How can an antibody grip a largely helical surface that mixes charged and polar side chains with a few greasy ones? Binding strips water from such a site, so buried polar groups need new partners while hydrophobic groups need a close fit. The target is an Asp23/Gls24 family envelope stress response protein from Mycoplasmatota, possibly one domain of it, and the binder is an antibody Fv. All structures and binding effects described here are computed, and none is measured.

Target sequence: MNVITVSSGLNQTYSVSEDVLIQLIQQCASEVGNIKLDGTPKIVFNKDFSNASFIIDVKVKRNKNLGEVIDQFTSEFQSRFESLIDIKPQNIRVCFTDNY

Starting design: VH: QVQLQQSDAELVKPGASVKISCKASGYTFTVFTMHWVKQKPEQGLEWIGYIKSFRDRLKYNEKFKGKATLTADKSSSTAYMQLNSLTSEDSAVYFCKMSHSGYWGQGTTLTVSS VL: DIVMTQSQKFMSTSLGNRVSVTCKASQNAGAKGAWFQQKPGQSPKTLIYSGKFIYSGVPDRFTGSGSGTDFTLTINNVQSEDLAEYFCQQSYSGKPTFGGGTKLEIK

Co-folded model of the target and the binder:
């Protein structure tokens, strides 16, 4: 089962599905300027449901600073993930594949 | 494209309560955080608080504790703000805004008139 | 509370000019400044977030800079559609706060 399980106060837990995490990544890319997803993000879930690692291929707009754009996207995704789950992602790997 | 649709303008008497809604559409958010912001003419913008749809996670600006009550219904992707014991100071435009995004509702004008 | 101050309430310029809207925080706000544009009768629209990052769909003529206590929105090659009020915001503290706004006029 591809989920992250989060404790939310006394005697309560909830699970965040792979689809919700994909939607989060897609939303982030659509709102962060000068970047597009290249294909579907890959998510590797921890076997104990505690967290996940992310491999996200991206295209960056021509004539933009690659490092700055990727840092912007990575920071924004981490911030949104933390807001949702209250922990930092296990690992985020953003891979530049092409300009657009 | 996400859109936030707020309920219609309200004209109410002092002492009443109103409940303003904010519905997200465009794609389904099963988990969202909704912020609420007050705008009075010539006074700018004030943050009221947020609610996370996936639990009892709430935060209020202390100025609005007791005045505002935030709720959410994730099955309908709708957030609500109830304002109690209305006075003329509550007359304003109220916006919902989804956290970490550029999506703002169109605003709901509240007029409290004696 | 971090108070955000926009000392210029009104600014006037001509088409094609470069203008800078400034915002000062009462204490360190890190790199968590944001800029919003609001046209009459409309809701705010996000231009810049997290200090300098441009929101998708915003023209490249808008840039954000600064950190700590001083934040600047720069509009290059001002267009007629840029007639609006501009607000800064900080989200560094757990209580977001906004500047009082700067109305940009085009003569």
């Amino acid at each position: 089962m591809n989920v992250i399980t989060v404790s939310s106060g006394l005697n309560q837990t909830y699970s965040v599905s792979e689809d919700v995490l994909i939607q989060l990544i897609q939303q982030c890319a659509s709102e962060v300027g000068n970047i597009k997803l290249d294909g579907t993000p890959k998510i590797v879930f921890n076997k104990d449901f505690s967290n996940a690692s992310f491999i996200i291929d991206v295209k960056v707009k021509r004539n933009k600073n690659l490092g700055e754009v990727i840092d912007q996207f990575t920071s924004e995704f981490q911030s949104r993930f933390e807001s949702l789950i209250d922990i930092k992602p296990q690992n985020i790997r953003v891979c530049f594949t092409d300009n657009y | 494209q996400v859109q936030l649709q707020q309920s219609d303008a309200e004209l109410v008497k002092p002492g009443a309560s109103v409940k303003i809604s904010c519905k997200a559409s465009g794609y389904t958010f099963t988990v969202f955080t909704m912020h609420w912001v007050k705008q009075k003419p010539e006074q700018g913008l004030e943050w009221i608080g947020y609610i996370k749809s996936f639990r009892d996670r709430l935060k209020y600006n202390e100025k609005f504790k007791g005045k505002a009550t935030l709720t959410a219904d994730k099955s309908s992707s709708t957030a609500y703000m109830q304002l109690n014991s209305l006075t003329s100071e509550d007359s304003a435009v109220y916006f919902c805004k989804m956290s970490h995004s550029g999506y703002w509702g169109q605003g709901t004008t509240l007029t409290v008139s004696s | 509370d971090i108070v955000m101050t926009q000392s210029q309430k009104f600014m006037s310029t001509s088409l094609g000019n470069r203008v800078s809207v400034t915002c000062k925080a009462s204490q360190n706000a890190g790199a968590k400044g944001a800029w919003f544009q609001q046209k009459p009768g409309q809701s705010p629209k996000t231009l810049i977030y997290s200090g300098k990052f441009i929101y998708s769909g915003v023209p490249d003529r808008f840039t954000g800079s600064g950190s700590g206590t001083d934040f600047t929105l720069t509009i290059n090659n001002v267009q007629s559609e840029d007639l609006a009020e501009y607000f800064c915001q900080q989200s560094y503290s757990g209580k977001p706060t906004f500047g009082g706004g700067t109305k940009l006029e085009i003569k």

Numbering is sequential along each chain. Binder residues carry VH or VL, and unlabelled residues belong to the target. Each trial modifies the best design so far and is compared with it.

In trial 1, what do VH Val31Ile in CDR-H1 and VH Ser101Gly in CDR-H3 do together?

Prediction: They are expected to boost binding greatly, and both are carried forward. Valine touches Leu84, while the longer isoleucine also reaches Leu24, plausibly covering more hydrophobic surface. Glycine, like serine, only grazes the target. New hydrogen bonds join VH His100 to Ser79, VH Tyr103 to Glu31 and VL Tyr55 to Glu76, although VH His100 loses its backbone bond to Arg80. Neither substitution can be credited alone.

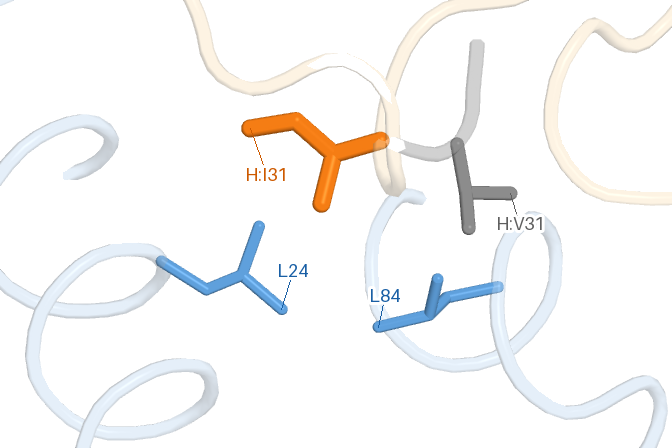
VH Val31Ile beside Leu24 and Leu84, with the old binder overlaid on the new pose, the old side chain gray, the new one orange and target residues blue. Each close-up shows one of several predicted models, with close polar atoms joined by dashes; only those that persist from model to model count as bonds in the text.

Trial 2 makes VH Phe54Leu in CDR-H2. What follows?

Prediction: Predicted affinity is much lower. Phenylalanine rests against Tyr14 and Leu84, whereas leucine keeps only Leu84, and the bond from VL Tyr55 to Glu76 also disappears. A broad aromatic ring probably spans this patch better than a branched chain.

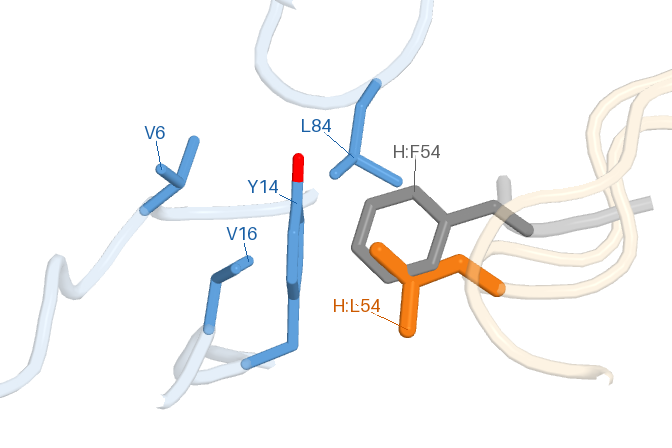
VH Phe54Leu with Val6, Tyr14, Val16 and Leu84.

How does VH Lys52Leu, also in CDR-H2, fare in trial 3?

Prediction: It is predicted to diminish binding. Lysine hydrogen-bonds to Ser83, including its backbone, which leucine's side chain cannot do. The pose shifts, and CDR-H1 gains contacts with Val20, Gln23 and Leu24, but these apparently fail to compensate.

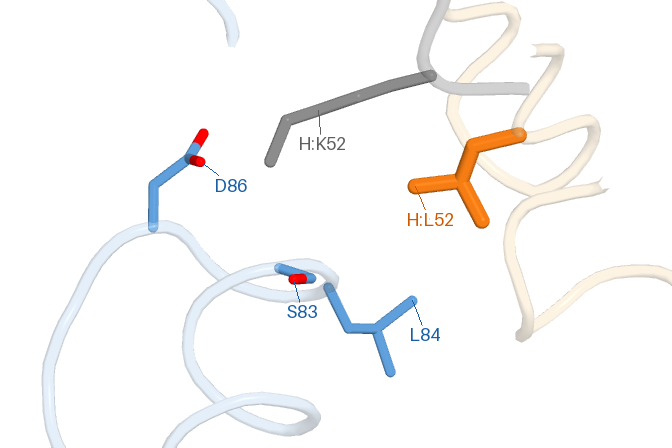
VH Lys52Leu with Ser83, Leu84 and Asp86.

Trial 4 pairs VH Tyr103Phe in CDR-H3 with VL Tyr55Arg in CDR-L2. What is the effect?

Prediction: Predicted affinity is far lower, and no reliable pose emerges. Both tyrosines lie against Glu31, with VH Tyr103 hydrogen-bonding to it and VL Tyr55 to Glu76. Arginine might seem suited to these acids, but its contacts here are unknown, and this trial cannot divide the blame.

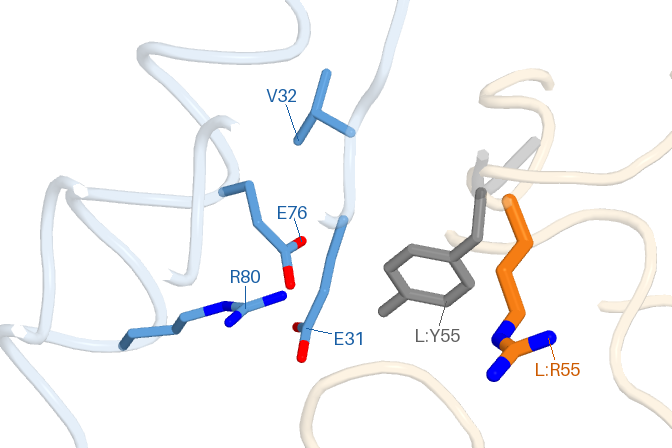
VL Tyr55Arg, overlaid on the earlier pose, with Glu31, Val32, Glu76 and Arg80.

What happens in trial 5, with VH Arg55Thr in CDR-H2 and VL Tyr55Lys?

Prediction: The pair is predicted to diminish binding sharply. The arginine's salt bridge to Asp86 and bond to the Ser7 backbone vanish, as do the tyrosine's contacts with Glu31 and Glu76. Neither replacement makes steady contact, and CDR-L2 loses two backbone hydrogen bonds. VH Lys52 picks up Asp86, seemingly too little to offset losses on both chains.

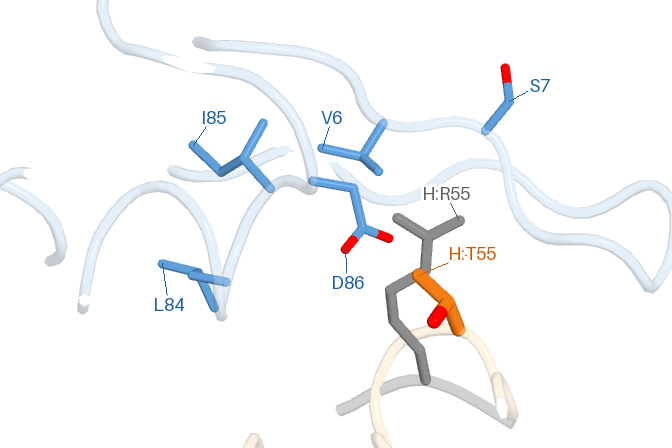
VH Arg55Thr with Val6, Ser7, Leu84, Ile85 and Asp86.

Trial 6 combines VL Phe53Gln and VL Tyr55Lys. How does CDR-L2 respond?

Prediction: Predicted affinity is much lower, with the pose too uncertain to interpret. The original rings lie against Gln72 and Glu31, respectively. Flexible polar chains may be poor substitutes for flat surfaces here, though the two effects are not separated.

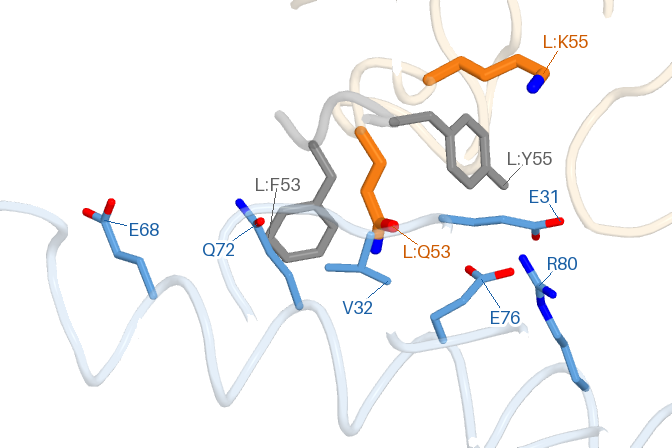
VL Phe53Gln and VL Tyr55Lys with Glu31, Val32, Glu68, Gln72, Glu76 and Arg80.

What does VH Tyr103Phe do by itself in trial 7?

Prediction: It is expected to diminish binding. The ring still meets Glu31, but without a hydroxyl it cannot hydrogen-bond there, and the bond from VL Tyr55 to Glu76 goes too. The hydroxyl therefore seems useful. The larger loss in trial 4 suggests that VL Tyr55Arg adds harm of its own.

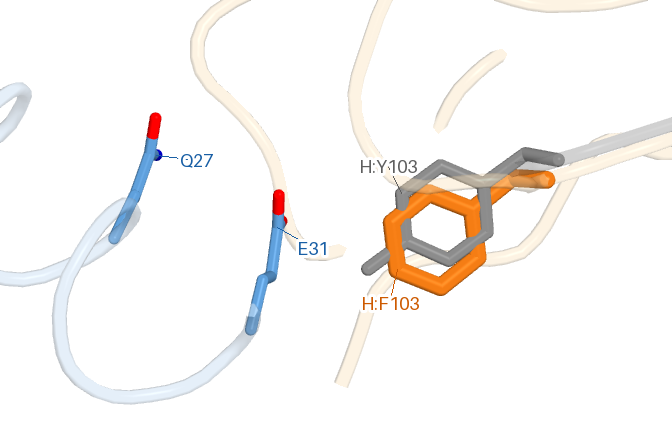
VH Tyr103Phe with Gln27 and Glu31.

In trial 8, what comes of VH Gly101Arg with the framework substitution VL Tyr49His?

Prediction: Predicted affinity is far lower, and the binder cannot be placed with confidence. The glycine sits close to Glu31, Glu76 and Arg80, where arginine may be crowded. Histidine may also fail to reproduce the tyrosine's hydrogen bond to Gln72 and packing against Glu76. Either or both could be responsible.

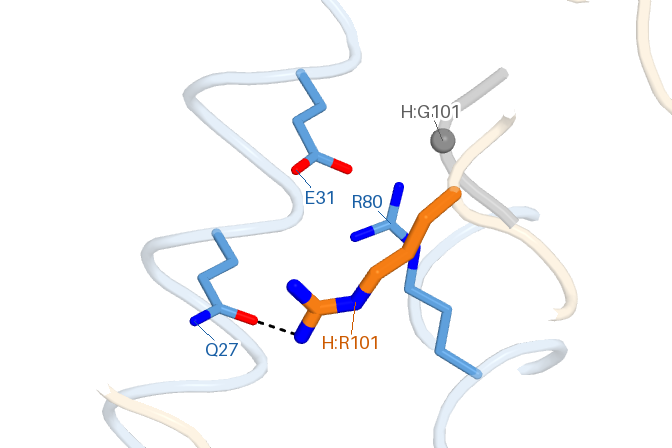
VH Gly101Arg with Gln27, Glu31 and Arg80.

Trial 9 makes VL Phe53Trp. What does the larger ring do?

Prediction: Predicted affinity is higher, and the substitution is carried forward. Phenylalanine touches only Gln72, while tryptophan also covers Glu68 and Asp71. Even acidic side chains have carbon atoms for a ring to rest on, which may explain the gain. VH Phe29 adds a contact with Gln23.

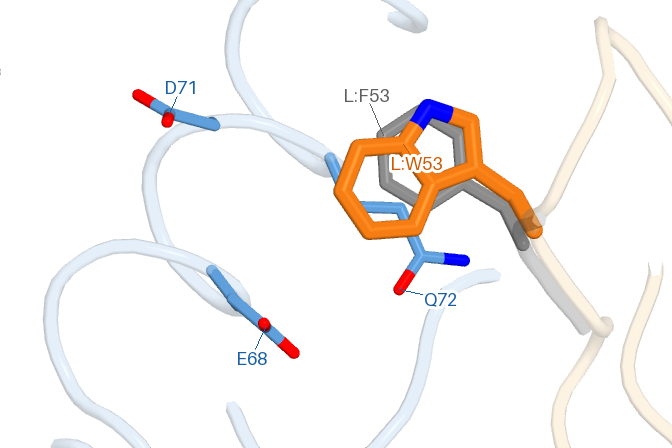
VL Phe53Trp with Glu68, Asp71 and Gln72.

How do VH Thr28Ile in CDR-H1 and VL Gly33Val in CDR-L1 perform in trial 10?

Prediction: Predicted affinity is about the same, and neither is kept. Threonine brushes Gln23 and Gln27, while isoleucine settles against Gln23 and Leu24. However, VH Phe29 loses Leu24, so one contact may simply replace another. VL position 33 makes no steady contact in either form.

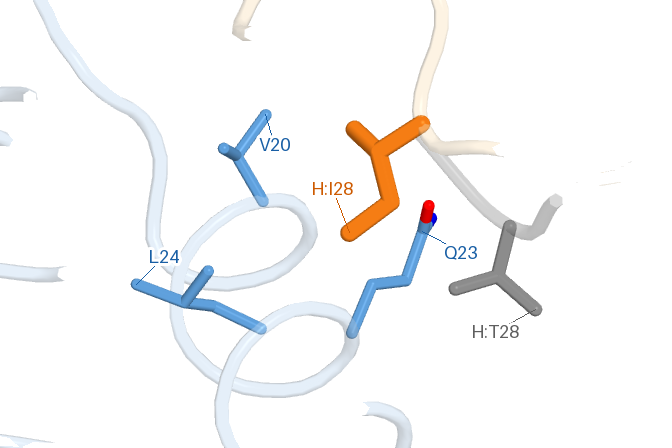
VH Thr28Ile with Val20, Gln23 and Leu24, the old binder overlaid on the new pose.

Trial 11 revisits VH Lys52Leu, now with VL Trp53 present. What results?

Prediction: It is predicted to diminish binding greatly. Leucine leans on Leu84 but gives up the hydrogen bonds to Ser83. CDR-H1 trades contacts, and VH His100 again loses its bond to Ser79. A hydrophobic contact appears to be a poor exchange for lysine's polar ones.

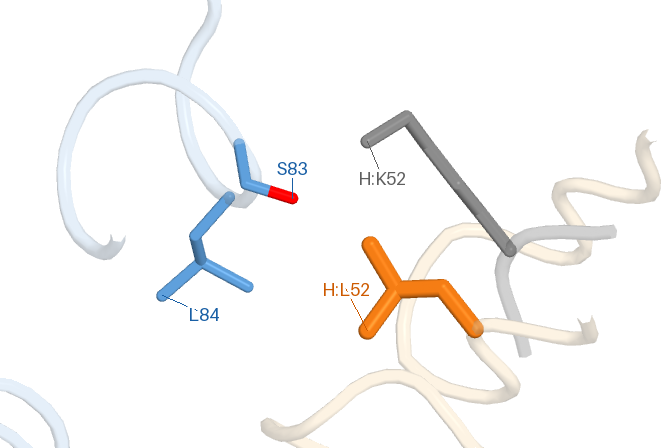
VH Lys52Leu with Ser83 and Leu84.

What happens when trial 12 removes a side chain with VH Phe54Gly?

Prediction: Predicted affinity is lower. The ring's packing against Tyr14 and Leu84 gives way to a backbone hydrogen bond with Ser8. VH Ile31 reaches Tyr14 and VH Lys52 pairs with Asp86, which may cushion the loss.

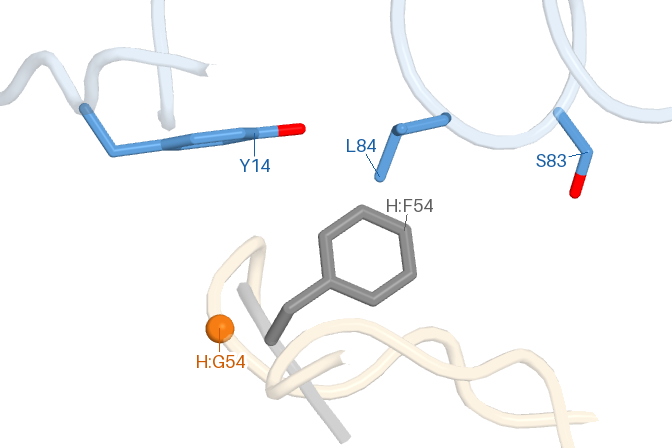
VH Phe54Gly with Tyr14, Ser83 and Leu84.

Trial 13 joins VH Lys52Leu and VH Phe54Leu. How do they behave together?

Prediction: A steep fall in binding is predicted. VH Leu52 touches Leu84 and VH Leu54 touches Tyr14, so both hydrophobic partners are still contacted. Yet the lysine's bonds to Ser83 are gone, and VH Phe29 leaves Gln23 and Leu24. Neither leucine seems to rescue the other.

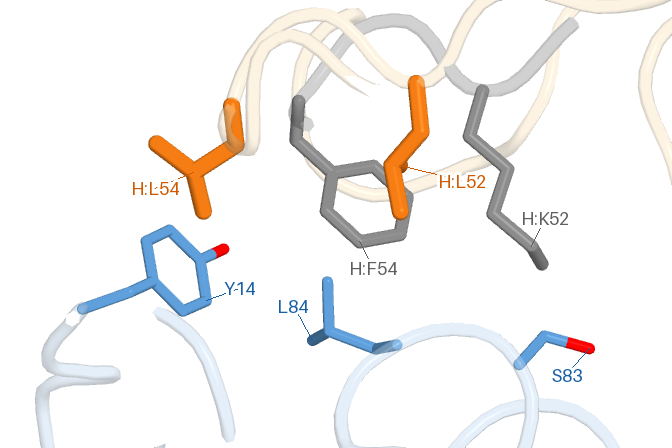
VH Lys52Leu and VH Phe54Leu with Tyr14, Ser83 and Leu84.

In trial 14, what is the effect of VH His100Gln in CDR-H3?

Prediction: Predicted affinity is lower. Histidine hydrogen-bonds to Ser79 and lies against both Ser79 and Arg80, whereas glutamine retains only Arg80. Glutamine can form hydrogen bonds too, so the ring's shape probably matters.

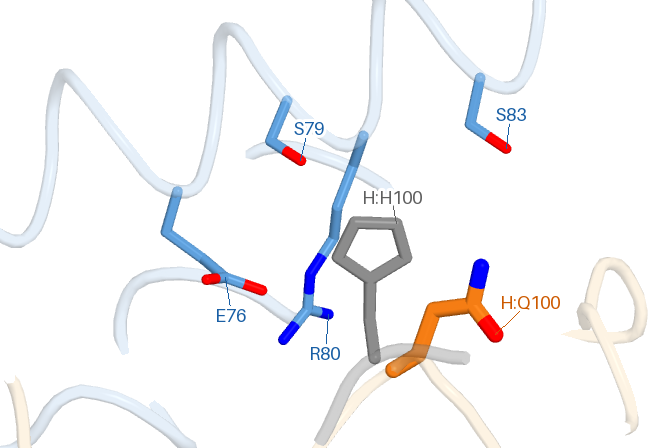
VH His100Gln with Glu76, Ser79, Arg80 and Ser83.

What does VH Arg57Lys in CDR-H2 do in trial 15?

Prediction: Binding is predicted to stay essentially unchanged, and arginine is retained. Both residues form a salt bridge with Asp86, suggesting that either positive group serves.

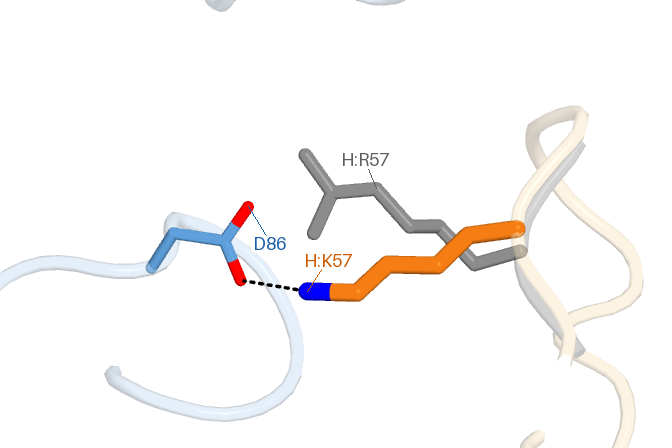
VH Arg57Lys with Asp86.

Trial 16 couples VH Thr33Gln in CDR-H1 with VH Phe54Leu. What follows?

Prediction: The combination is expected to diminish binding. Glutamine, like threonine, only skims Ser83. Leucine holds Tyr14 but not Leu84, again managing just one of phenylalanine's two contacts, and VH Ile31 also loses Leu84. Glutamine's own contribution is unclear.

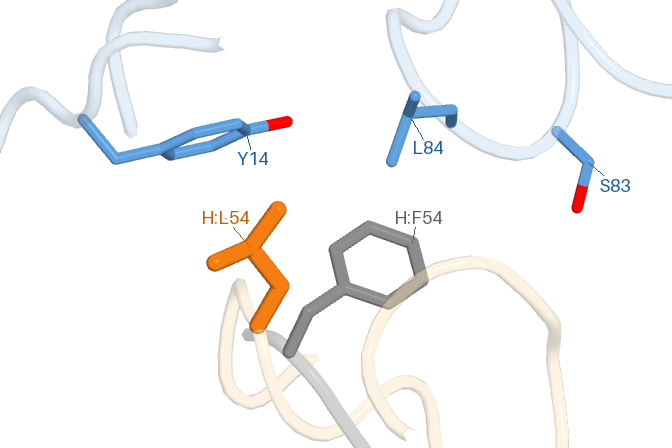
VH Phe54Leu with Tyr14, Ser83 and Leu84.

How do VH Asp56Ser in CDR-H2 and VL Ile54Leu in CDR-L2 fare in trial 17?

Prediction: Predicted affinity is lower. VH position 56 has no steady target contact before or after, and VL position 54 keeps its backbone hydrogen bond to Gln72. Only the contact between VH Phe29 and Gln23 disappears, so the contacts offer little explanation.

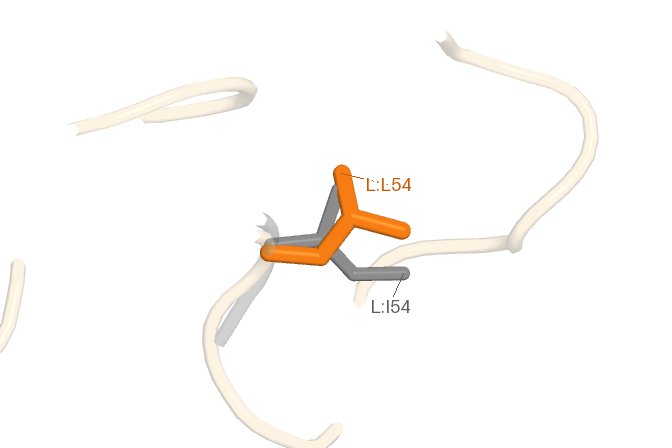
VL Ile54Leu, with no target residue close enough to be drawn.

In trial 18, what does VH Thr28Gln do?

Prediction: Predicted affinity holds roughly level, and threonine stays. Glutamine rests against Gln23, which threonine barely reaches. As with isoleucine, closer contact here seems to add little.

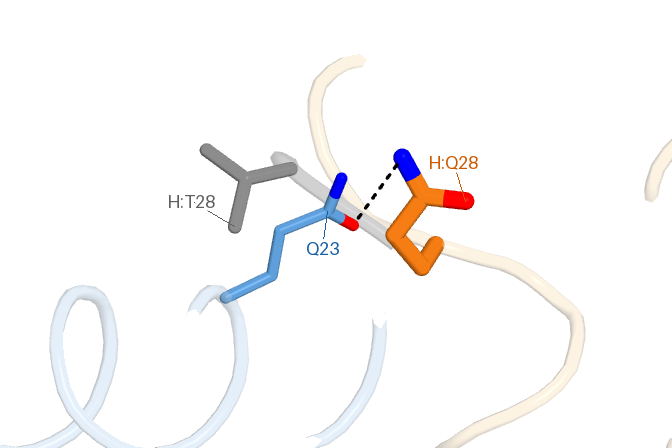
VH Thr28Gln with Gln23, the old binder overlaid on the new pose.

The best design overall comes from trial 9 and carries VH Val31Ile, VH Ser101Gly and VL Phe53Trp. Its predicted affinity is far higher than the starting design's, and its interface is modelled with confidence.

Final design: VH: QVQLQQSDAELVKPGASVKISCKASGYTFTIFTMHWVKQKPEQGLEWIGYIKSFRDRLKYNEKFKGKATLTADKSSSTAYMQLNSLTSEDSAVYFCKMSHGGYWGQGTTLTVSS VL: DIVMTQSQKFMSTSLGNRVSVTCKASQNAGAKGAWFQQKPGQSPKTLIYSGKWIYSGVPDRFTGSGSGTDFTLTINNVQSEDLAEYFCQQSYSGKPTFGGGTKLEIK

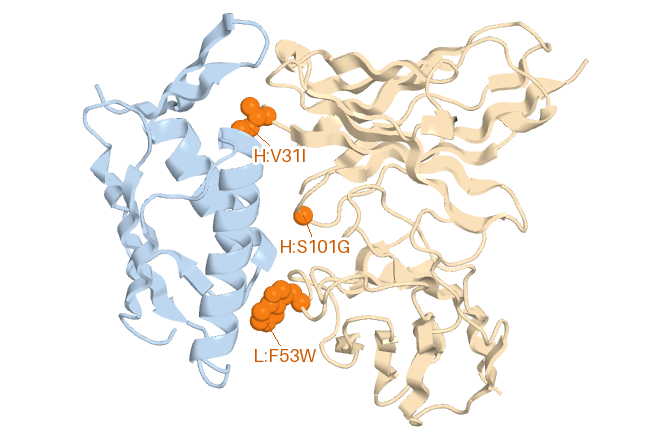
The whole final complex, with the target pale blue, the binder pale orange and side chains that differ from the start as orange spheres.

For this target, the predictions favor broad rings combined with well-placed polar groups. Tryptophan at VL 53 covers Glu68, Asp71 and Gln72, and phenylalanine at VH 54 spans Tyr14 and Leu84. Lysine at VH 52, histidine at VH 100 and tyrosine at VH 103 supply hydrogen bonds to Ser83, Ser79 and Glu31, respectively. Either arginine or lysine at VH 57 pairs with Asp86.

With less certainty, because they are changed only in pairs, the predictions also favor isoleucine at VH 31, glycine at VH 101, arginine at VH 55 facing Asp86, and tyrosines at VL 49 and VL 55 beside Glu76. They count against leucine at VH 52, smaller residues at VH 54, glutamine at VH 100 and removing the hydroxyl of VH Tyr103. Swapping rings for positive charges just because acids lie nearby also finds no support.